Nanobody edits against a Rhizobacter polyketide cyclase

The target is a polyketide cyclase from an unclassified Rhizobacter, and the chain used here may be one domain of it. The binder is a nanobody of 121 residues. Every structure and every binding effect below is computed; nothing has been measured.

Target sequence: MLQDVRIVTTSIAVPWQVVYEFARQPSLLPQWASGLAAGIVEEDGRWFGDSPMGRVQIEMAPDNPYGVLDHDVTLPDGTVFSNPMRAVANGDGCELSFTVFRADGVDSAQFEKDCAHVAGDLQALKRLMESRAHR

Starting nanobody: QVQLQESGGGLVQAGGSLRLSCAASGRTLSIVAMGWFRQAPGKEREFVAAIARRNGYTNYADSVKGRFTISRDNAKNTVYLQMNSLKPEDTAVYYCAALRFPPLLRFIFYWGQGTQVTVSS

Backbone model:
Amino acid sequence: MLQDVRIVTTSIAVPWQVVYEFARQPSLLPQWASGLAAGIVEEDGRWFGDSPMGRVQIEMAPDNPYGVLDHDVTLPDGTVFSNPMRAVANGDGCELSFTVFRADGVDSAQFEKDCAHVAGDLQALKRLMESRAHR
Amino acid sequence: QVQLQESGGGLVQAGGSLRLSCAASGRTLSIVAMGWFRQAPGKEREFVAAIARRNGYTNYADSVKGRFTISRDNAKNTVYLQMNSLKPEDTAVYYCAALRFPPLLRFIFYWGQGTQVTVSS
């Protein structure tokens, strides 16, 4: 059975390789991913953020030449959430995309809010990248 | 939507015990955990305890470890907070919370109406 889906995108006036290199680093996630504003820590090459259930593990896709920014988040109970995210060329810049699936039990109104939160974080990344490029 | 109904609050002497209950109804399939937060007058709402829906993994605030125990009855979509060795500092409105985990590392909370717990010295 297929889930409802929204691909949330933003265009960034920075070469895609620069956006990719920034966004793939777990240590930099708190600068734009608002859910990690409290920070992220590294232990033995693994990355963790805090949650009410305990620490969550964040695993980025391996370094790759294709702009794959997929990441898995593992909750303390072992549940894994996979987040497809991509950076591709858009002329001299970057088209960034994040695929949001509507999970079972999420109504349309909440799904729109989830997509809006993702869009807000992608806009934060856009502003951050473009401001750094103008310096 | 998820609806949460708390019960079990009240007035108790220091050193006493209370048991809170929270029943969840509505669209509960997306919930990854349920738990309790509390808010004393003039303070921020603070985490107390949470239990994972999938396998019962528990997490507690340091201030309540060893005194409070969270548990669940999945057949009833209900979580319980057993509060022992209560102190006046535990006086607060206790809120049941249900948590979902949407993309980009957010926990989204659904809240109950709150139940008052008052611990007299």

Both chains are numbered sequentially, so binder numbers do not follow an antibody scheme.

The modelled site on the target is mixed. It has a nonpolar area, with Leu36, Ile58, Val73, Leu75, Phe81 and Phe98, next to Pro52 and Met53. Around this sit acidic residues: Asp77, Asp104, Asp107, Asp114 and Asp121. The starting nanobody places a largely nonpolar third CDR loop over the first area, while several of its arginines face the acids. Each mutant below is compared with the template, meaning the best design so far.

The first mutant carries three edits: leucine 29 to valine, arginine 54 to tyrosine and arginine 100 to tryptophan. With them, the binder likely ranks far below the template, which stays unchanged. In the template, Leu29 in the first CDR loop touches target Asp104. Arg54 in the second lies against Asp77 and hydrogen-bonds to Thr79, and Arg100 in the third forms a salt bridge with Asp114. The mutant cannot be placed reliably, so its new contacts are unknown. Losing the positive charge opposite Asp114 may contribute, but the three edits cannot be separated.

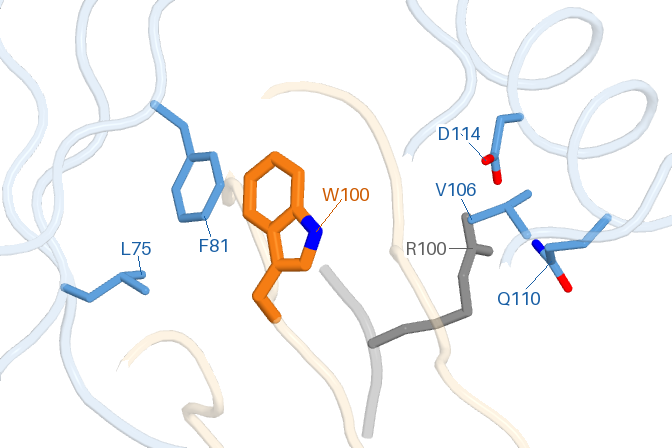
Close-up of arginine 100 to tryptophan, with the old side chain in gray, the new one in orange and target residues Leu75, Phe81, Val106, Gln110 and Asp114 in blue. These views use one predicted model apiece and draw its polar contacts as dashes; the text goes by what most predictions agree on, which may be fewer bonds.

The next mutant has one edit, phenylalanine 101 to serine, in the third CDR loop. Once it is made, the binder is expected to grip the target more loosely than the template does, and the template is kept. Phe101 rests on target Val73, Leu75 and Phe81, all nonpolar. The model gives no dependable position for the serine version. A small polar side chain is probably a poor substitute on such a surface.

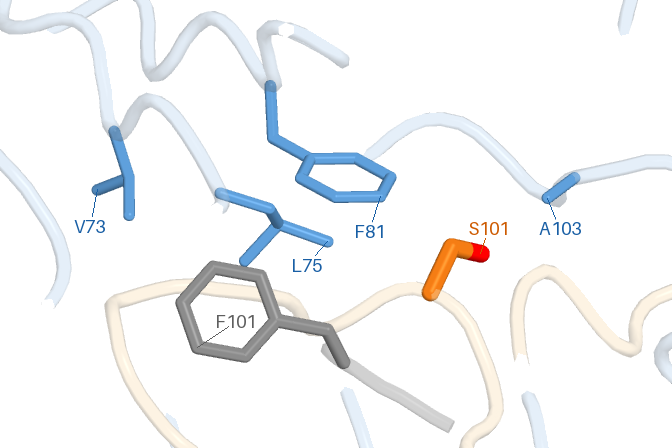
Close-up of phenylalanine 101 to serine, with target residues Val73, Leu75, Phe81 and Ala103.

The same position is edited again, phenylalanine 101 to valine. Predicted result: a hit comparable to the template, which remains in place. Val101 still covers target Leu75 and Phe81 but no longer reaches Val73. Elsewhere, binder Arg106 loses its hydrogen bond to Ser34 and its salt bridge with Asp121, while binder Leu104 gains a backbone hydrogen bond to Asn83. Staying nonpolar may be what lets this smaller side chain hold level.

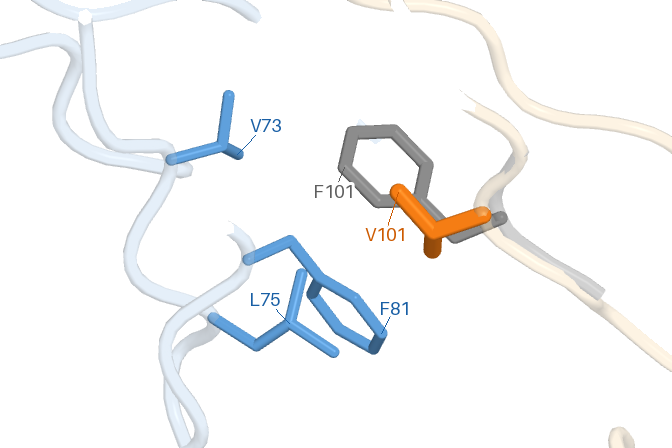
Close-up of phenylalanine 101 to valine, with target residues Val73, Leu75 and Phe81.

This mutant carries serine 30 to lysine, in the first CDR loop. With this edit, the binder likely ranks far below the template, which does not change. Ser30 makes only light contact with target Asp104, Gly105 and Val106. The lysine mutant has no trustworthy placement. Charge alone does not explain the result, since a lysine near Asp104 could have been favorable; the contacts leave the cause open.

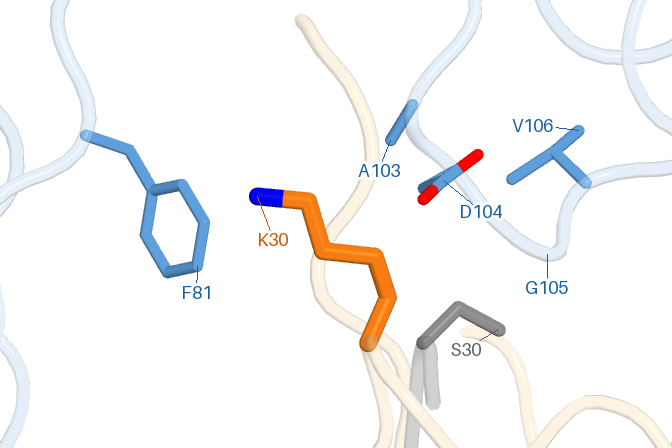
Close-up of serine 30 to lysine, with target residues Phe81, Ala103, Asp104, Gly105 and Val106.

Now phenylalanine 107 to tryptophan, in the third CDR loop. Once this edit is made, the binder is predicted to grip the target more tightly than the template does, so the mutant becomes the new template. Phe107 sits against target Ser51, Pro52 and Met53. Trp107 keeps all three and adds Leu75, though binder Arg106 loses its salt bridge with Asp121. The larger aromatic surface probably suits this mostly nonpolar patch.

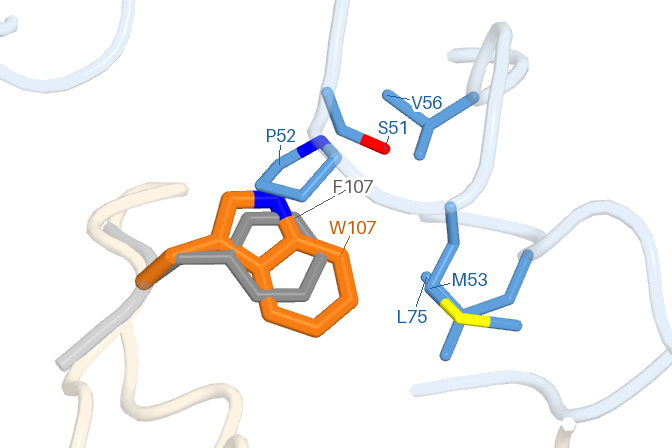
Close-up of phenylalanine 107 to tryptophan, with target residues Ser51, Pro52, Met53, Val56 and Leu75.

Three edits go onto that template together: tyrosine 57 to lysine, arginine 100 to leucine and tryptophan 107 to tyrosine. The mutant is a far weaker predicted hit, and the template stands. Before the edits, Tyr57 in the second CDR loop lies on target Met53, Pro76 and Asp77, Arg100 pairs with Asp114, and Trp107 covers Ser51, Pro52, Met53 and Leu75. Afterward the binder's position is too uncertain to read. Leucine cannot replace the charge of Arg100, which may be part of the loss, but no single edit can be blamed.

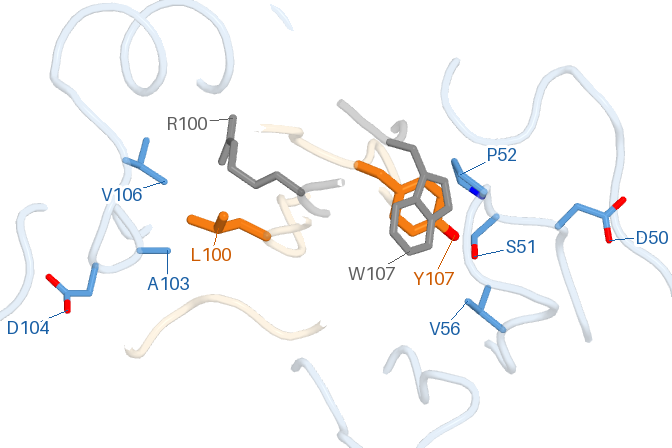
Close-up of tryptophan 107 to tyrosine and arginine 100 to leucine, with target residues Asp50, Ser51, Pro52, Val56, Ala103, Asp104 and Val106.

Another triple mutant has alanine 50 to proline, tyrosine 57 to aspartate and phenylalanine 109 to tryptophan. With these edits, the binder likely ranks below the template, which is retained. Pro50, in the second CDR loop, now rests on target Met53, and Trp109, in the third, stays on Pro52 as Phe109 did. Asp57, however, only grazes Met53 and gives up Pro76 and Asp77. Binder Arg54 also loses its hydrogen bonds to Asp77 and Thr79. An added negative charge near target Asp77 is a plausible cost, though the edits were made together.

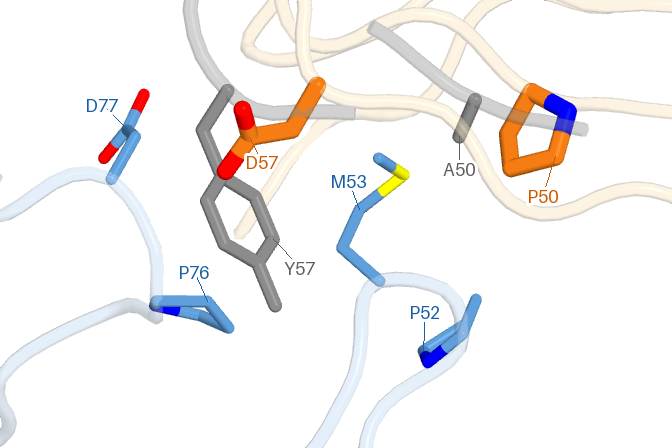
Close-up of tyrosine 57 to aspartate and alanine 50 to proline, with target residues Pro52, Met53, Pro76 and Asp77.

Position 101 comes up once more, with phenylalanine 101 to leucine. Once this edit is made, the binder is expected to grip the target more tightly than the template does, and it is carried forward. Leu101 touches target Phe81 but leaves Val73 and Leu75. Binder Pro102 now meets Asp114, and binder Arg54 trades its hydrogen bond to Thr79 for one to the backbone of Gly78. Leucine keeps the position nonpolar, but the contacts do not show clearly why it should beat phenylalanine.

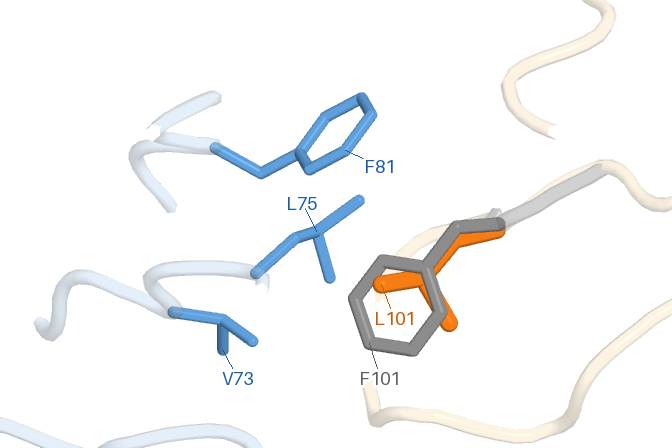
Close-up of phenylalanine 101 to leucine, with target residues Val73, Leu75 and Phe81.

Next is leucine 99 to methionine, near the start of the third CDR loop. The prediction is a stronger hit than the template, and the mutant takes its place. Both side chains lie on target Pro52, so the local contact hardly changes. The other recorded gain is a hydrogen bond from binder Tyr110 to target Gln110. Methionine is also nonpolar, which fits a proline surface, but that does not by itself account for the improvement.

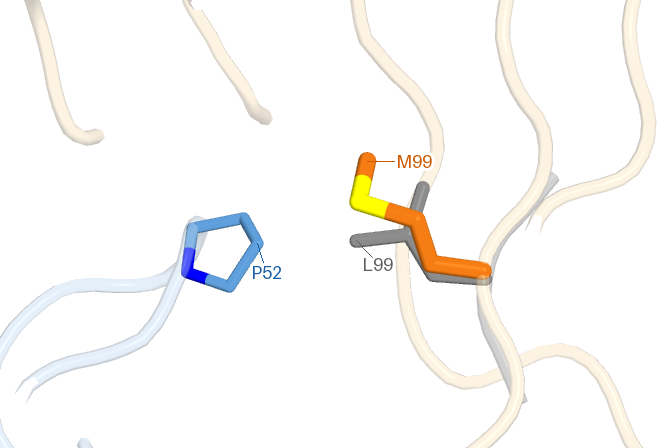
Close-up of leucine 99 to methionine, with target residue Pro52.

Serine 30 is edited again, this time to methionine. With this edit, the binder likely ranks alongside the template, which is kept. Ser30 only brushes target Asp104, Gly105 and Val106, whereas Met30 settles more firmly on Gly105 and Val106. Binder Arg27 also moves away from target Arg102, a neighbor of like charge. These look like gains, yet the prediction does not reward them, and the contacts do not say why.

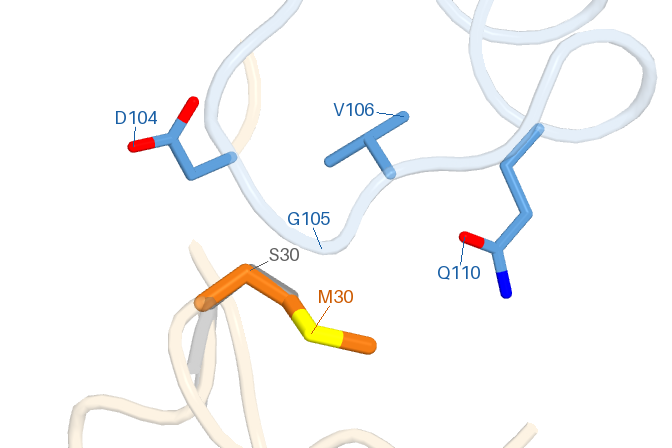
Close-up of serine 30 to methionine, with target residues Asp104, Gly105, Val106 and Gln110.

This mutant has alanine 33 to valine, in the first CDR loop. Once the edit is made, the binder is predicted to grip the target more loosely than the template does, and the template stays. Val33 still touches target Met53, as Ala33 did, and binder Ala52 and Tyr57 now reach Met53 too. In exchange, binder Trp107 leaves Met53 and Phe47 leaves Pro52. The extra bulk may be disturbing neighbors that were already well placed.

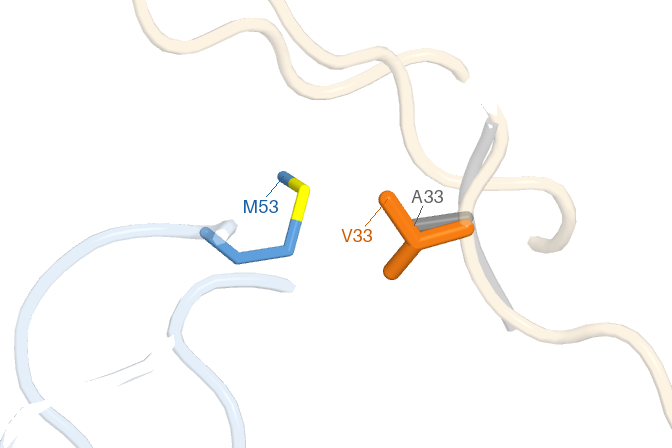
Close-up of alanine 33 to valine, with target residue Met53.

Three edits follow together: alanine 33 to glycine, arginine 54 to serine and leucine 105 to glycine. The mutant is a comparable predicted hit, so the template is unchanged. Gly33 has only slight contact with target Met53. Ser54 hydrogen-bonds to Asp77 but loses the bond Arg54 made to the backbone of Gly78. In the third CDR loop, Leu105 covers Gly35, Leu36, Ile58 and Val73, while Gly105 merely skims the first two. Binder Met99 picks up Met53. Losses and gains may offset one another, but the edits cannot be scored separately.

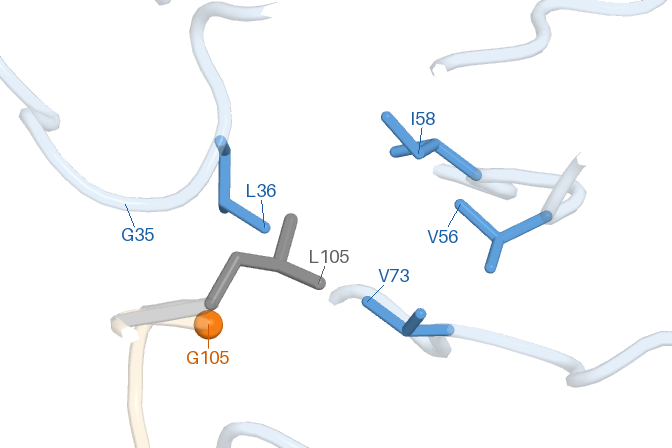
Close-up of leucine 105 to glycine, with target residues Gly35, Leu36, Val56, Ile58 and Val73.

The next triple is leucine 29 to serine, alanine 33 to glycine and arginine 106 to histidine. With these edits, the binder likely ranks above the template and replaces it. Ser29 hydrogen-bonds to target Asp104 and to the backbone of Asp104 and Gly105, where Leu29 only lay against Asp104. Gly33 grazes Met53, and His106 keeps the contact with His117. Binder Asn55 loses its hydrogen bond to the backbone of Asp77, and Tyr57 leaves Asp77. A polar side chain suits Asp104 better than leucine does, a likely help, though the credit belongs to the set.

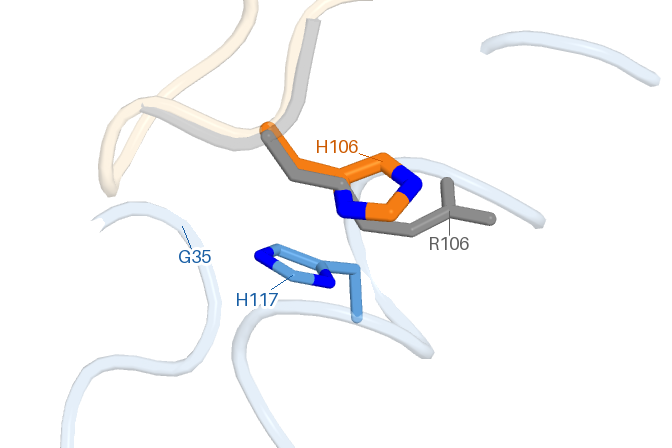
Close-up of arginine 106 to histidine, with target residues Gly35 and His117.

On this template, glycine 33 to lysine is tried. Once the edit is made, the binder is expected to grip the target far more loosely than the template does, and the template holds. Lys33 gains contact with target Met53 and a hydrogen bond to its backbone, and binder Phe37, Phe47 and Ala50 also press on Met53. Meanwhile Phe47 leaves Pro52, Ser29 no longer lies against Asp104, and the backbone of Arg54 loses its hydrogen bond to Asp77. A long side chain is probably too big for this spot, whatever contacts it adds.

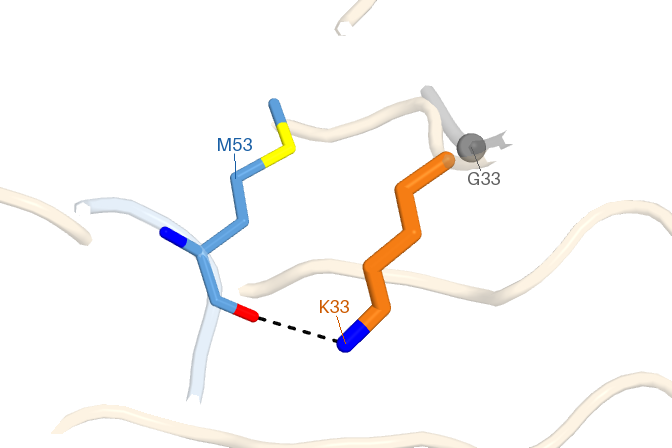
Close-up of glycine 33 to lysine, with target residue Met53.

Leucine 105 to valine is a single edit in the third CDR loop. The mutant is a comparable predicted hit, and the template is not replaced. Val105 keeps target Leu36 and Val73 but gives up Gly35 and Ile58. Both side chains are nonpolar, which may be why the smaller one costs little here.

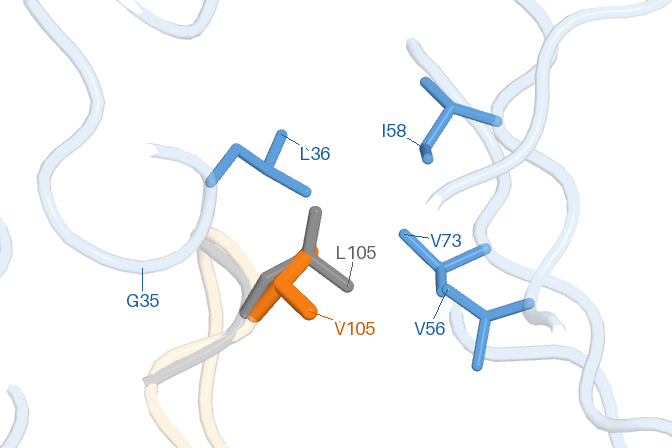
Close-up of leucine 105 to valine, with target residues Gly35, Leu36, Val56, Ile58 and Val73.

The best design is therefore the template that carries serine 29, glycine 33, methionine 99, leucine 101, histidine 106 and tryptophan 107. It is predicted to rank far above the starting nanobody, with a confidently modelled interface.

Best design: QVQLQESGGGLVQAGGSLRLSCAASGRTSSIVGMGWFRQAPGKEREFVAAIARRNGYTNYADSVKGRFTISRDNAKNTVYLQMNSLKPEDTAVYYCAAMRLPPLLHWIFYWGQGTQVTVSS

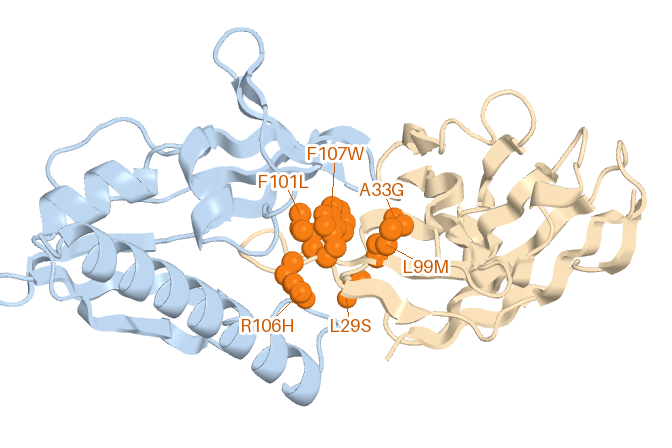
The whole complex of the best design, with the target in pale blue, the binder in pale orange and the side chains that differ from the start as orange spheres.

What the predictions favor is a nonpolar third CDR loop flanked by polar and charged contacts. Binder position 101 needs a nonpolar side chain: leucine does best, valine matches phenylalanine, and serine loses. Position 107 favors tryptophan over phenylalanine against target Pro52, Met53 and Leu75. Position 99 favors methionine over leucine on Pro52. Position 105 rests on a nonpolar patch but tolerates valine.

Arginine 100, facing target Asp114, looks worth keeping, since both mutants that replaced it fell far behind, though always with other edits. Serine 29, opposite Asp104, and histidine 106, against His117, appear only in a successful set, so their separate value is unproven. Tyrosine 57 is best left alone on similar grounds: lysine and aspartate there appeared only in losing sets.

Position 33, beside target Met53, should stay small. Glycine and alanine are both accepted, valine is worse and lysine far worse. Lysine is also best avoided at position 30, where methionine merely matches serine. More contact is not a reliable guide by itself: lysine 33 gained contacts and still fell far behind, while leucine 101 touched fewer target residues than phenylalanine and moved ahead.